# A minibinder on the loops of a leucine-rich repeat protein

The binder covered a stretch of loops on a leucine-rich repeat domain-containing protein from Bacteroides sp. CAG:633. This surface mixed exposed aromatic rings with acidic and basic side chains, and the 64-residue minibinder met it with an N-terminal loop and several strands. All structures and outcomes described here were computed, not measured in an experiment.

Target sequence: MATRLESVSLPPALRSVEDGAFREIATLCTVTLPDGIQQIGSYAFYRCTRLVTVKSHGTATTYDGIIHEAAFSDCTALQHIALPQSLASLKGWTFSGCEQLKEITLPAHVKEIGDYALRTGFALVTLRFEGKEPPTLSNNALPFLGQLSALIVPQGRTEAYRTRWEAYPSYHNKIKEEG

Starting binder: PPHPVIDAGDYQYFFAEREENGRPYLKVRVYDKRTDRAYRFRVPADGRDPRSFVPELKAKAEAQ

Modelled complex:
Amino acid sequence: MATRLESVSLPPALRSVEDGAFREIATLCTVTLPDGIQQIGSYAFYRCTRLVTVKSHGTATTYDGIIHEAAFSDCTALQHIALPQSLASLKGWTFSGCEQLKEITLPAHVKEIGDYALRTGFALVTLRFEGKEPPTLSNNALPFLGQLSALIVPQGRTEAYRTRWEAYPSYHNKIKEEG
Amino acid sequence: PPHPVIDAGDYQYFFAEREENGRPYLKVRVYDKRTDRAYRFRVPADGRDPRSFVPELKAKAEAQ
């Protein structure tokens, strides 16, 4: 019977998930990323349609983590994702089609967000940024505006975010401060 | 990129392949840049270029 769901903790020594490594694995429901993860490859979890939860416990900020193109695209059941604190680059299309993902928190060191990375199929309601410095945005990087209730930024950082995102004025009134 | 996107005029068209009862279809989001409203439609996943559906999708969105 092919309906058994699996929880997988990736090997602790793993630093990269290869391109396509779990592409279209329909039995995967929970993944725990290793603390030292540096890269998640292009399409690594593409169309993992039963993946509900991605856990991360790593706190390292000594390197720039990268999640590559479409790594979680069409994870249509994904509801919970904890991104590693090392994350600096979220490449294009990463969460496109994650139509159950209503909230996401971007760790403090995220420096750039790629094209369509947060276009989660109109699901995303709350987008939280932990970084005092706003990331740079590729075209269409942010979620669809009409579904979005809040862009939460750190206390006192509203003007920094508006200034960095001067090309995206329609998002400015969604910015709310933590607390 | 995993999804065809067509950006034309006042709209963006986002195509995602989905399945219902074992049959593929394209789920389409038509995003109106002027109003930030989006409309959902379905078109066949039959190998046609997604661009061929744009006139029909535009007309449906405008009828909303």

Each candidate carried one or two swaps in the binder and was compared with the parent, the best design up to that point.

## The acidic patch and the phenylalanine pair

The first candidate combined Glu17→Asp and Arg18→Leu on strand 2. Glu17 had grazed target Arg47, while Arg18 had formed salt bridges with target Asp74 and Glu99. With these swaps, predicted binding weakened sharply. The binder could not be placed reliably, perhaps because leucine offered the acidic patch no complementary charge, though either swap could have contributed.

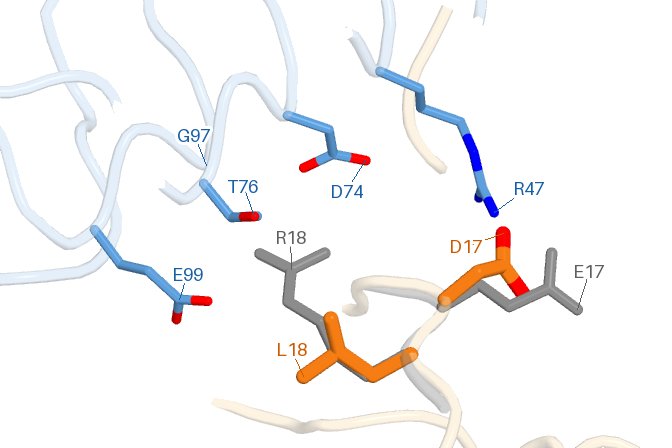
Arg18→Leu and Glu17→Asp, overlaid on the parent's pose near target Arg47, Asp74 and Glu99, with old side chains gray, new ones orange and target residues blue. The close-ups each come from a single predicted structure, whose polar contacts are dashed; the discussion ignores those that don't recur across predictions.

On strand 4, Ala38→Gln replaced a methyl group that had rested against target Phe122. The model suggested that this hindered recognition. Glutamine lay against target Phe144 instead, so a longer, polar side chain may have fitted poorly beside Phe122.

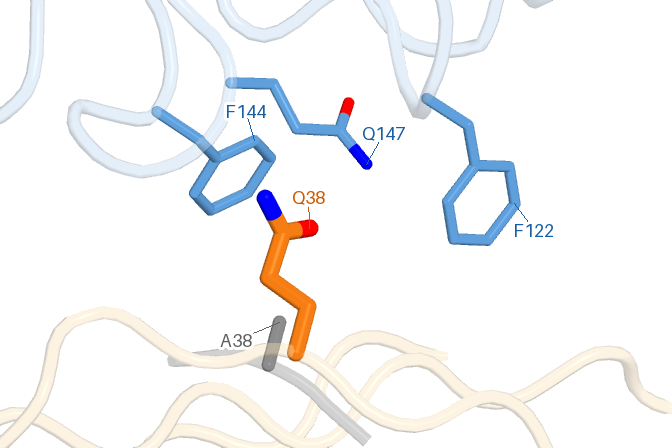
Ala38→Gln beside target Phe122, Phe144 and Gln147.

Tyr31→His, on strand 3, changed a ring that had touched target Phe122 and Phe144. Following this swap, the target was predicted to be bound less well than by the parent. Histidine kept only Phe144. Binder Arg40 met Phe122, and binder Arg29 reached Phe144 but lost its hydrogen bond to the backbone of target Gly121. The smaller, more polar ring probably suited this greasy surface less well.

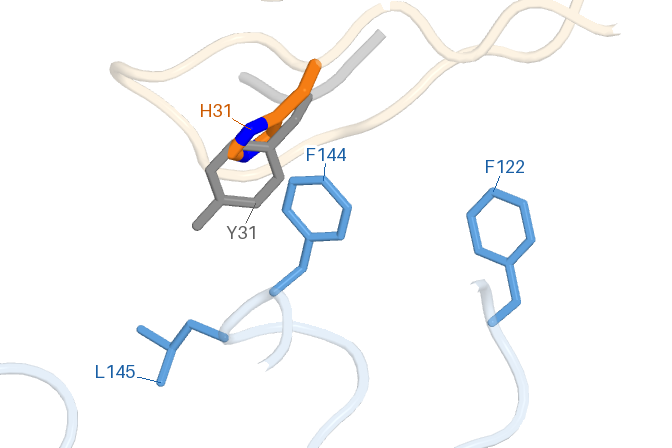
Tyr31→His beside target Phe122, Phe144 and Leu145.

## The N-terminus and strand 2

Pro1→Gln came with Gln12→Ser. The proline had leaned on target Trp93, and the strand 2 glutamine had hydrogen-bonded to target Arg119. With this pair, modelled binding fell steeply, and no dependable pose emerged. Losing proline's contact with the tryptophan, shortening the polar side chain, or both might have been responsible.

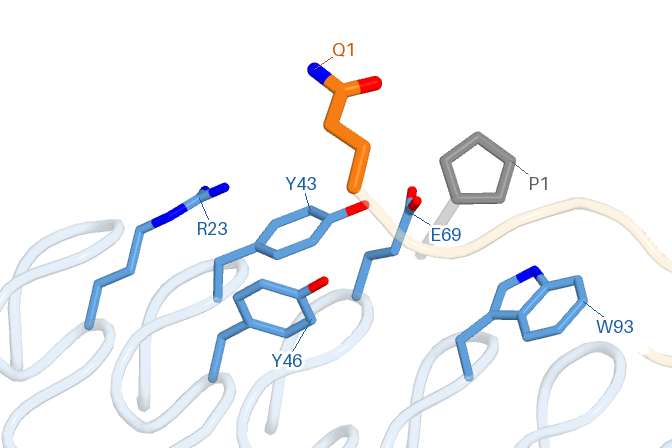
Pro1→Gln, overlaid on the parent's pose near target Tyr43, Tyr46 and Trp93.

Glu17→Pro and Arg18→Ile altered the light contact with target Arg47 and the salt bridges to target Asp74 and Glu99. The model indicated poorer recognition and left the binder's placement uncertain. Isoleucine could not pair with acids, and proline may have disturbed the strand, but their effects were not separated.

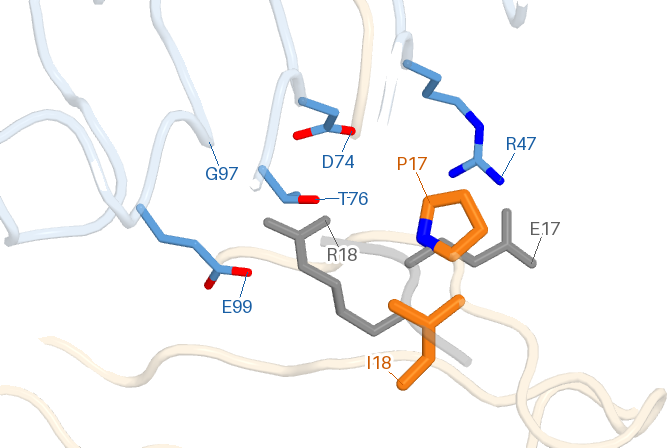
Arg18→Ile and Glu17→Pro near target Arg47, Asp74 and Glu99.

## Across the face of the sheet

Lys27→Leu replaced a strand 3 residue that had formed a salt bridge with target Glu99. Afterward, the target was expected to be held less tightly than by the parent. Leucine only brushed Glu99, and binder Arg29 lost its hydrogen bond to target Gly121. In this setting, nothing appeared to make up for the missing charge pair.

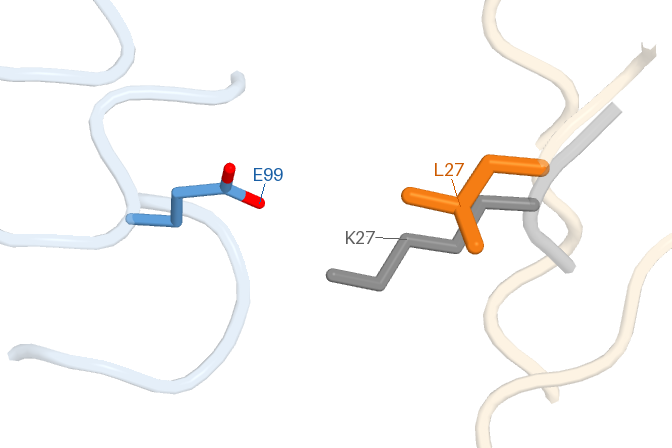
Lys27→Leu beside target Glu99.

Glu17→Asp, near target Arg47, was next paired with Arg29→Gln on strand 3. Arg29 had lain against target Gly121 and Phe122, hydrogen-bonding to the glycine's backbone. With these swaps, computed binding weakened. Glutamine preserved those contacts, binder Arg40 also bonded to Gly121, and Asp17 skimmed target Tyr46, Arg47 and Asp74. The cost may have arisen in the N-terminal loop, where binder Pro2 left target Ala70 and Ser73, and binder His3 lost its hydrogen bond to Asp74.

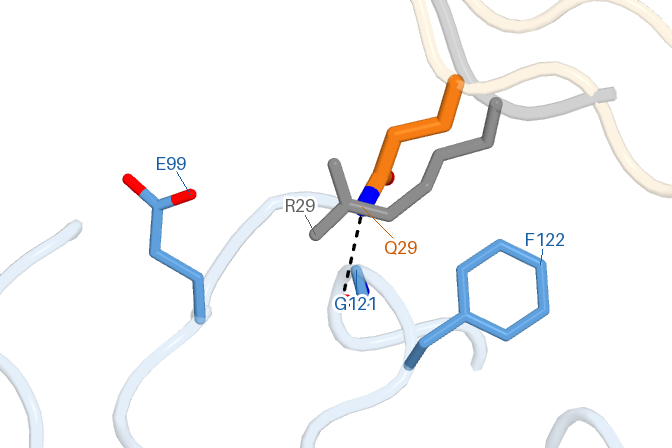
Arg29→Gln beside target Glu99, Gly121 and Phe122.

Glu17→Tyr and Tyr31→Ile changed the residue grazing target Arg47 and the ring spanning target Phe122 and Phe144. The model suggested essentially unchanged recognition, and the parent stayed. Tyr17 still grazed Arg47, Ile31 touched only Phe144, and binder Arg29 lost its bond to target Gly121. Hydrophobic isoleucine may have served better than histidine had, although Tyr17 could have masked a loss.

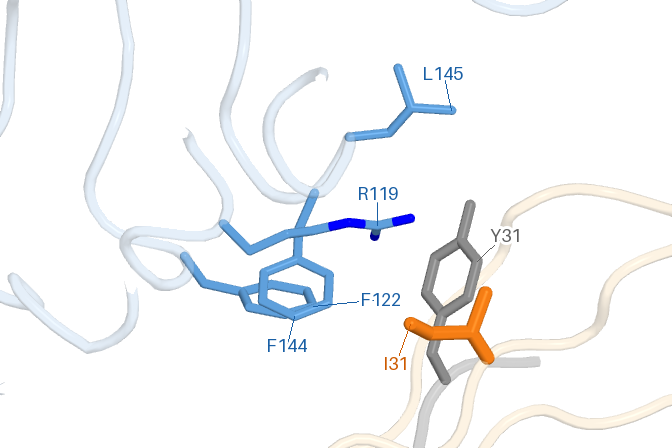
Tyr31→Ile beside target Phe122, Phe144 and Leu145.

Arg18→Tyr and Ala38→Met replaced the charged partner of target Asp74 and Glu99 and the small neighbour of target Phe122. Following these swaps, predicted binding fell below the parent's. Tyr18 hydrogen-bonded to Asp74, and Met38 covered target Phe122 and Phe144. The backbone of binder Glu17 gained a hydrogen bond to target Arg47, while binder Arg29 lost its bond to target Gly121. The gains plausibly failed to repay the lost salt bridges.

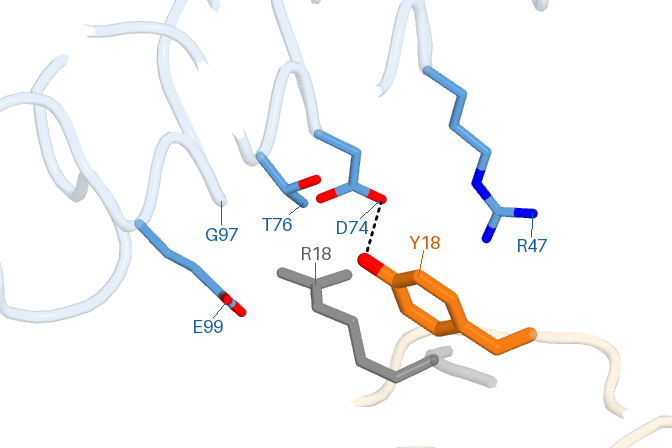
Arg18→Tyr near target Arg47, Asp74 and Glu99.

Phe14→Tyr and Arg18→Lys both lay on strand 2, where Phe14 had nestled against target Tyr116 and Phe144 and Arg18 had bridged the acidic patch. With these swaps, modelled binding weakened greatly, and no pose was trustworthy. The added hydroxyl may have been hard to bury, or lysine may have been a poor substitute for arginine's broad guanidinium group.

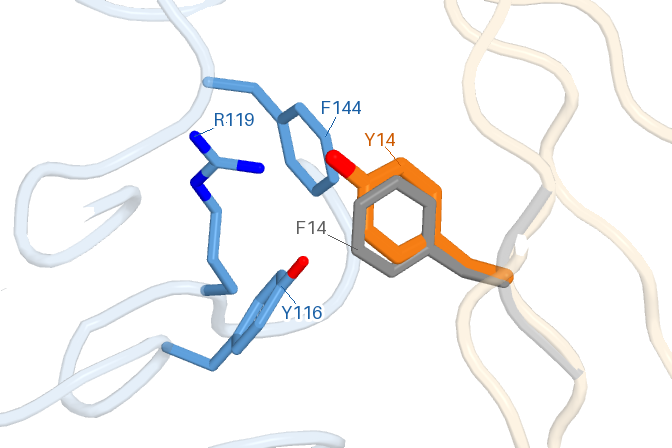
Phe14→Tyr, overlaid on the parent's pose near target Tyr116, Arg119 and Phe144.

## Strand 3 and the helix away from the interface

Lys27→Leu returned alongside Arg29→Asp, changing the partners of target Glu99 and of target Gly121 and Phe122, respectively. The model suggested enhanced recognition, and this candidate became the parent. Leu27 scarcely reached Glu99, Asp29 kept only Phe122, and binder Tyr31 lost Phe122. Since Leu27 alone had been unfavorable, the comparison pointed to Asp29, at least in this combination. The contacts did not explain the gain.

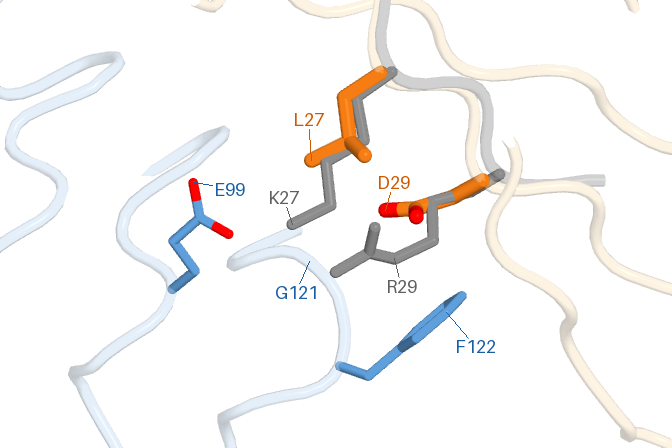
Arg29→Asp and Lys27→Leu beside target Glu99, Gly121 and Phe122.

Glu56→Gln neutralized a helix residue that had no lasting contact with the target. Following it, the target was predicted to be bound about as well as before, and the swap was not kept. Glutamine also stayed clear of the interface, which probably explained the indifference.

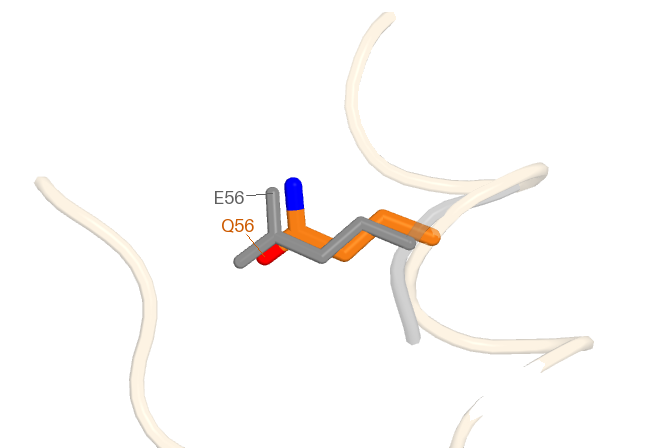
Glu56→Gln, with no target residue near enough to draw.

Asp29→Glu lengthened the acid resting on target Phe122 by one methylene. With it, predicted binding improved, and the swap was carried forward. Glu29 formed a salt bridge with target Arg119 and touched target Gly121. Binder Phe14 exchanged target Trp93 for Arg119, and binder Tyr31 regained Phe122. The extra reach likely brought the carboxylate within range of a partner.

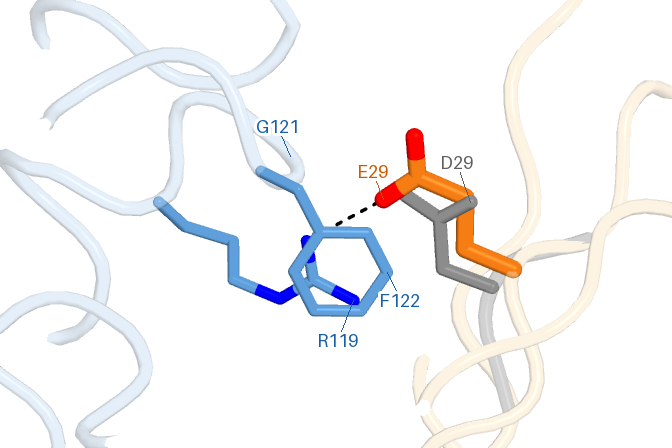
Asp29→Glu beside target Arg119, Gly121 and Phe122.

## Around target Arg47 and Glu99

Glu17→Asp was then tried alone, in a parent where Glu17 formed a salt bridge with target Arg47. The model indicated severely hindered recognition. Aspartate kept the bridge, and binder Phe14 gained target Tyr116 and Phe144, but binder Pro2 lost target Ser73 and binder His3 let go of target Asp74. Holding the bridge with a shorter arm may have displaced the N-terminal loop, which had loosened similarly when Asp17 accompanied Gln29.

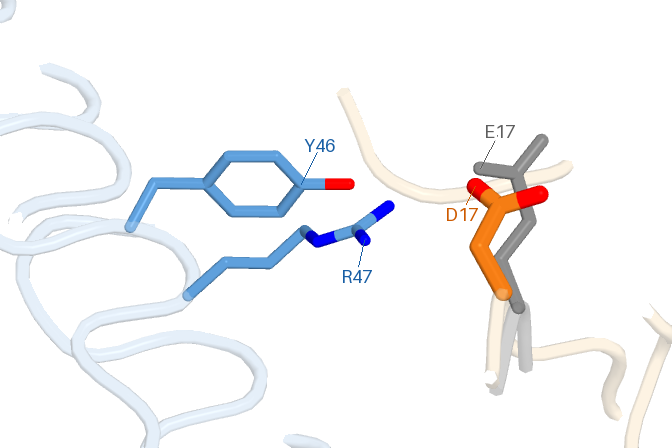
Glu17→Asp beside target Tyr46 and Arg47.

Leu27→Asp replaced a side chain in faint contact with target Glu99. Following this swap, the target was expected to be bound far worse than by the parent. Binder Arg40 took over from binder Tyr31 on target Phe122. The new carboxylate sat close to Glu99, making repulsion between like charges the likely cause.

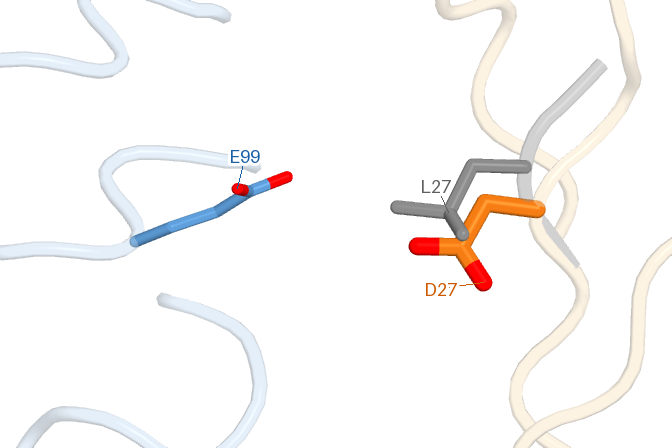
Leu27→Asp beside target Glu99.

## The target's tyrosines

Gln12→His changed a residue that had hydrogen-bonded to target Arg119 and, in this parent, touched target Phe144. With histidine, computed binding strengthened, giving a new parent. His12 retained Phe144 and both pressed against and hydrogen-bonded to target Tyr116. Binder Phe14 moved from Arg119 to target Gly121 and Phe122, while binder Ala16 gained Phe122 and binder Tyr31 lost it. A ring able to pack and hydrogen-bond at once seemed to outweigh even the loss of binder Glu29's salt bridge to Arg119.

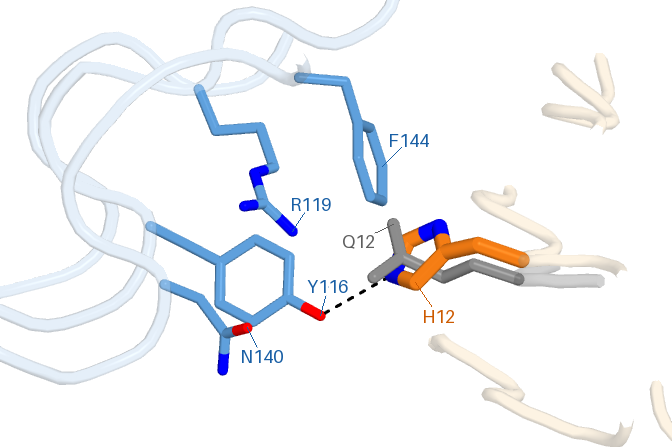
Gln12→His beside target Tyr116, Arg119 and Phe144.

Pro2→Tyr altered the loop residue seated among target Tyr43, Tyr46, Ala70, Ser73 and Trp93. The model suggested much poorer recognition and found no convincing placement. Tyrosine was probably too bulky for that niche and lacked proline's restraint on the backbone.

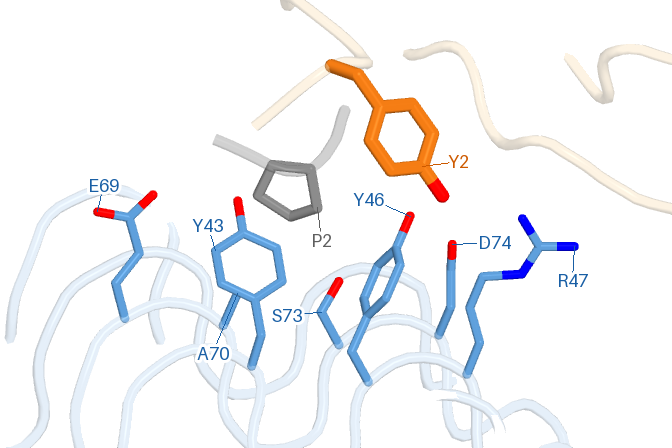
Pro2→Tyr, overlaid on the parent's pose near target Tyr43, Tyr46, Ala70 and Ser73.

## The whole interface

The best design carried Gln12→His, Lys27→Leu and Arg29→Glu. It had a confidently modelled interface and was predicted to bind far better than the starting binder.

Final binder: PPHPVIDAGDYHYFFAEREENGRPYLLVEVYDKRTDRAYRFRVPADGRDPRSFVPELKAKAEAQ

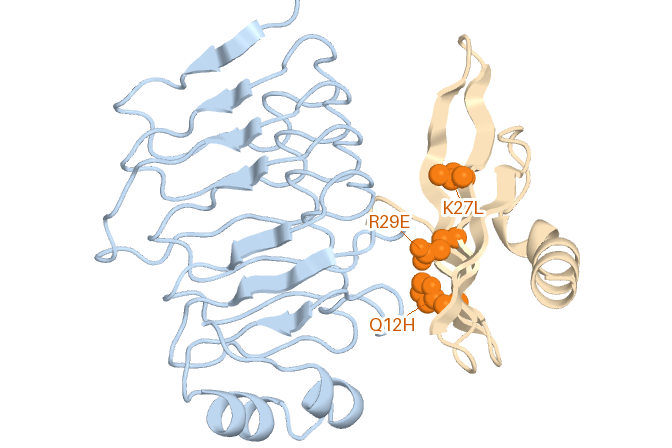
The final complex, with the target pale blue, the binder pale orange and the side chains changed from the start as orange spheres.

The predictions favored a compact proline at binder position 2 among the target's aromatic rings, with binder His3 bonded to target Asp74 and Ser96, and binder Pro1 and Val5 against target Trp93. They also favored binder Arg18 across target Asp74 and Glu99, although it was never swapped alone.

Around target Tyr116, Phe122 and Phe144, the preferred binder offered a hydrogen-bonding ring at 12, hydrophobic bulk at 14 and 31, and a small residue at 38. Leucine at 27 was favored only alongside an acid at 29, preferably glutamate, which ended up hydrogen-bonded to target Gln147.

The predictions argued against an acid at binder position 27, a large ring at 2, histidine at 31, glutamine at 38, and shortening Glu17 to aspartate, even when its salt bridge survived.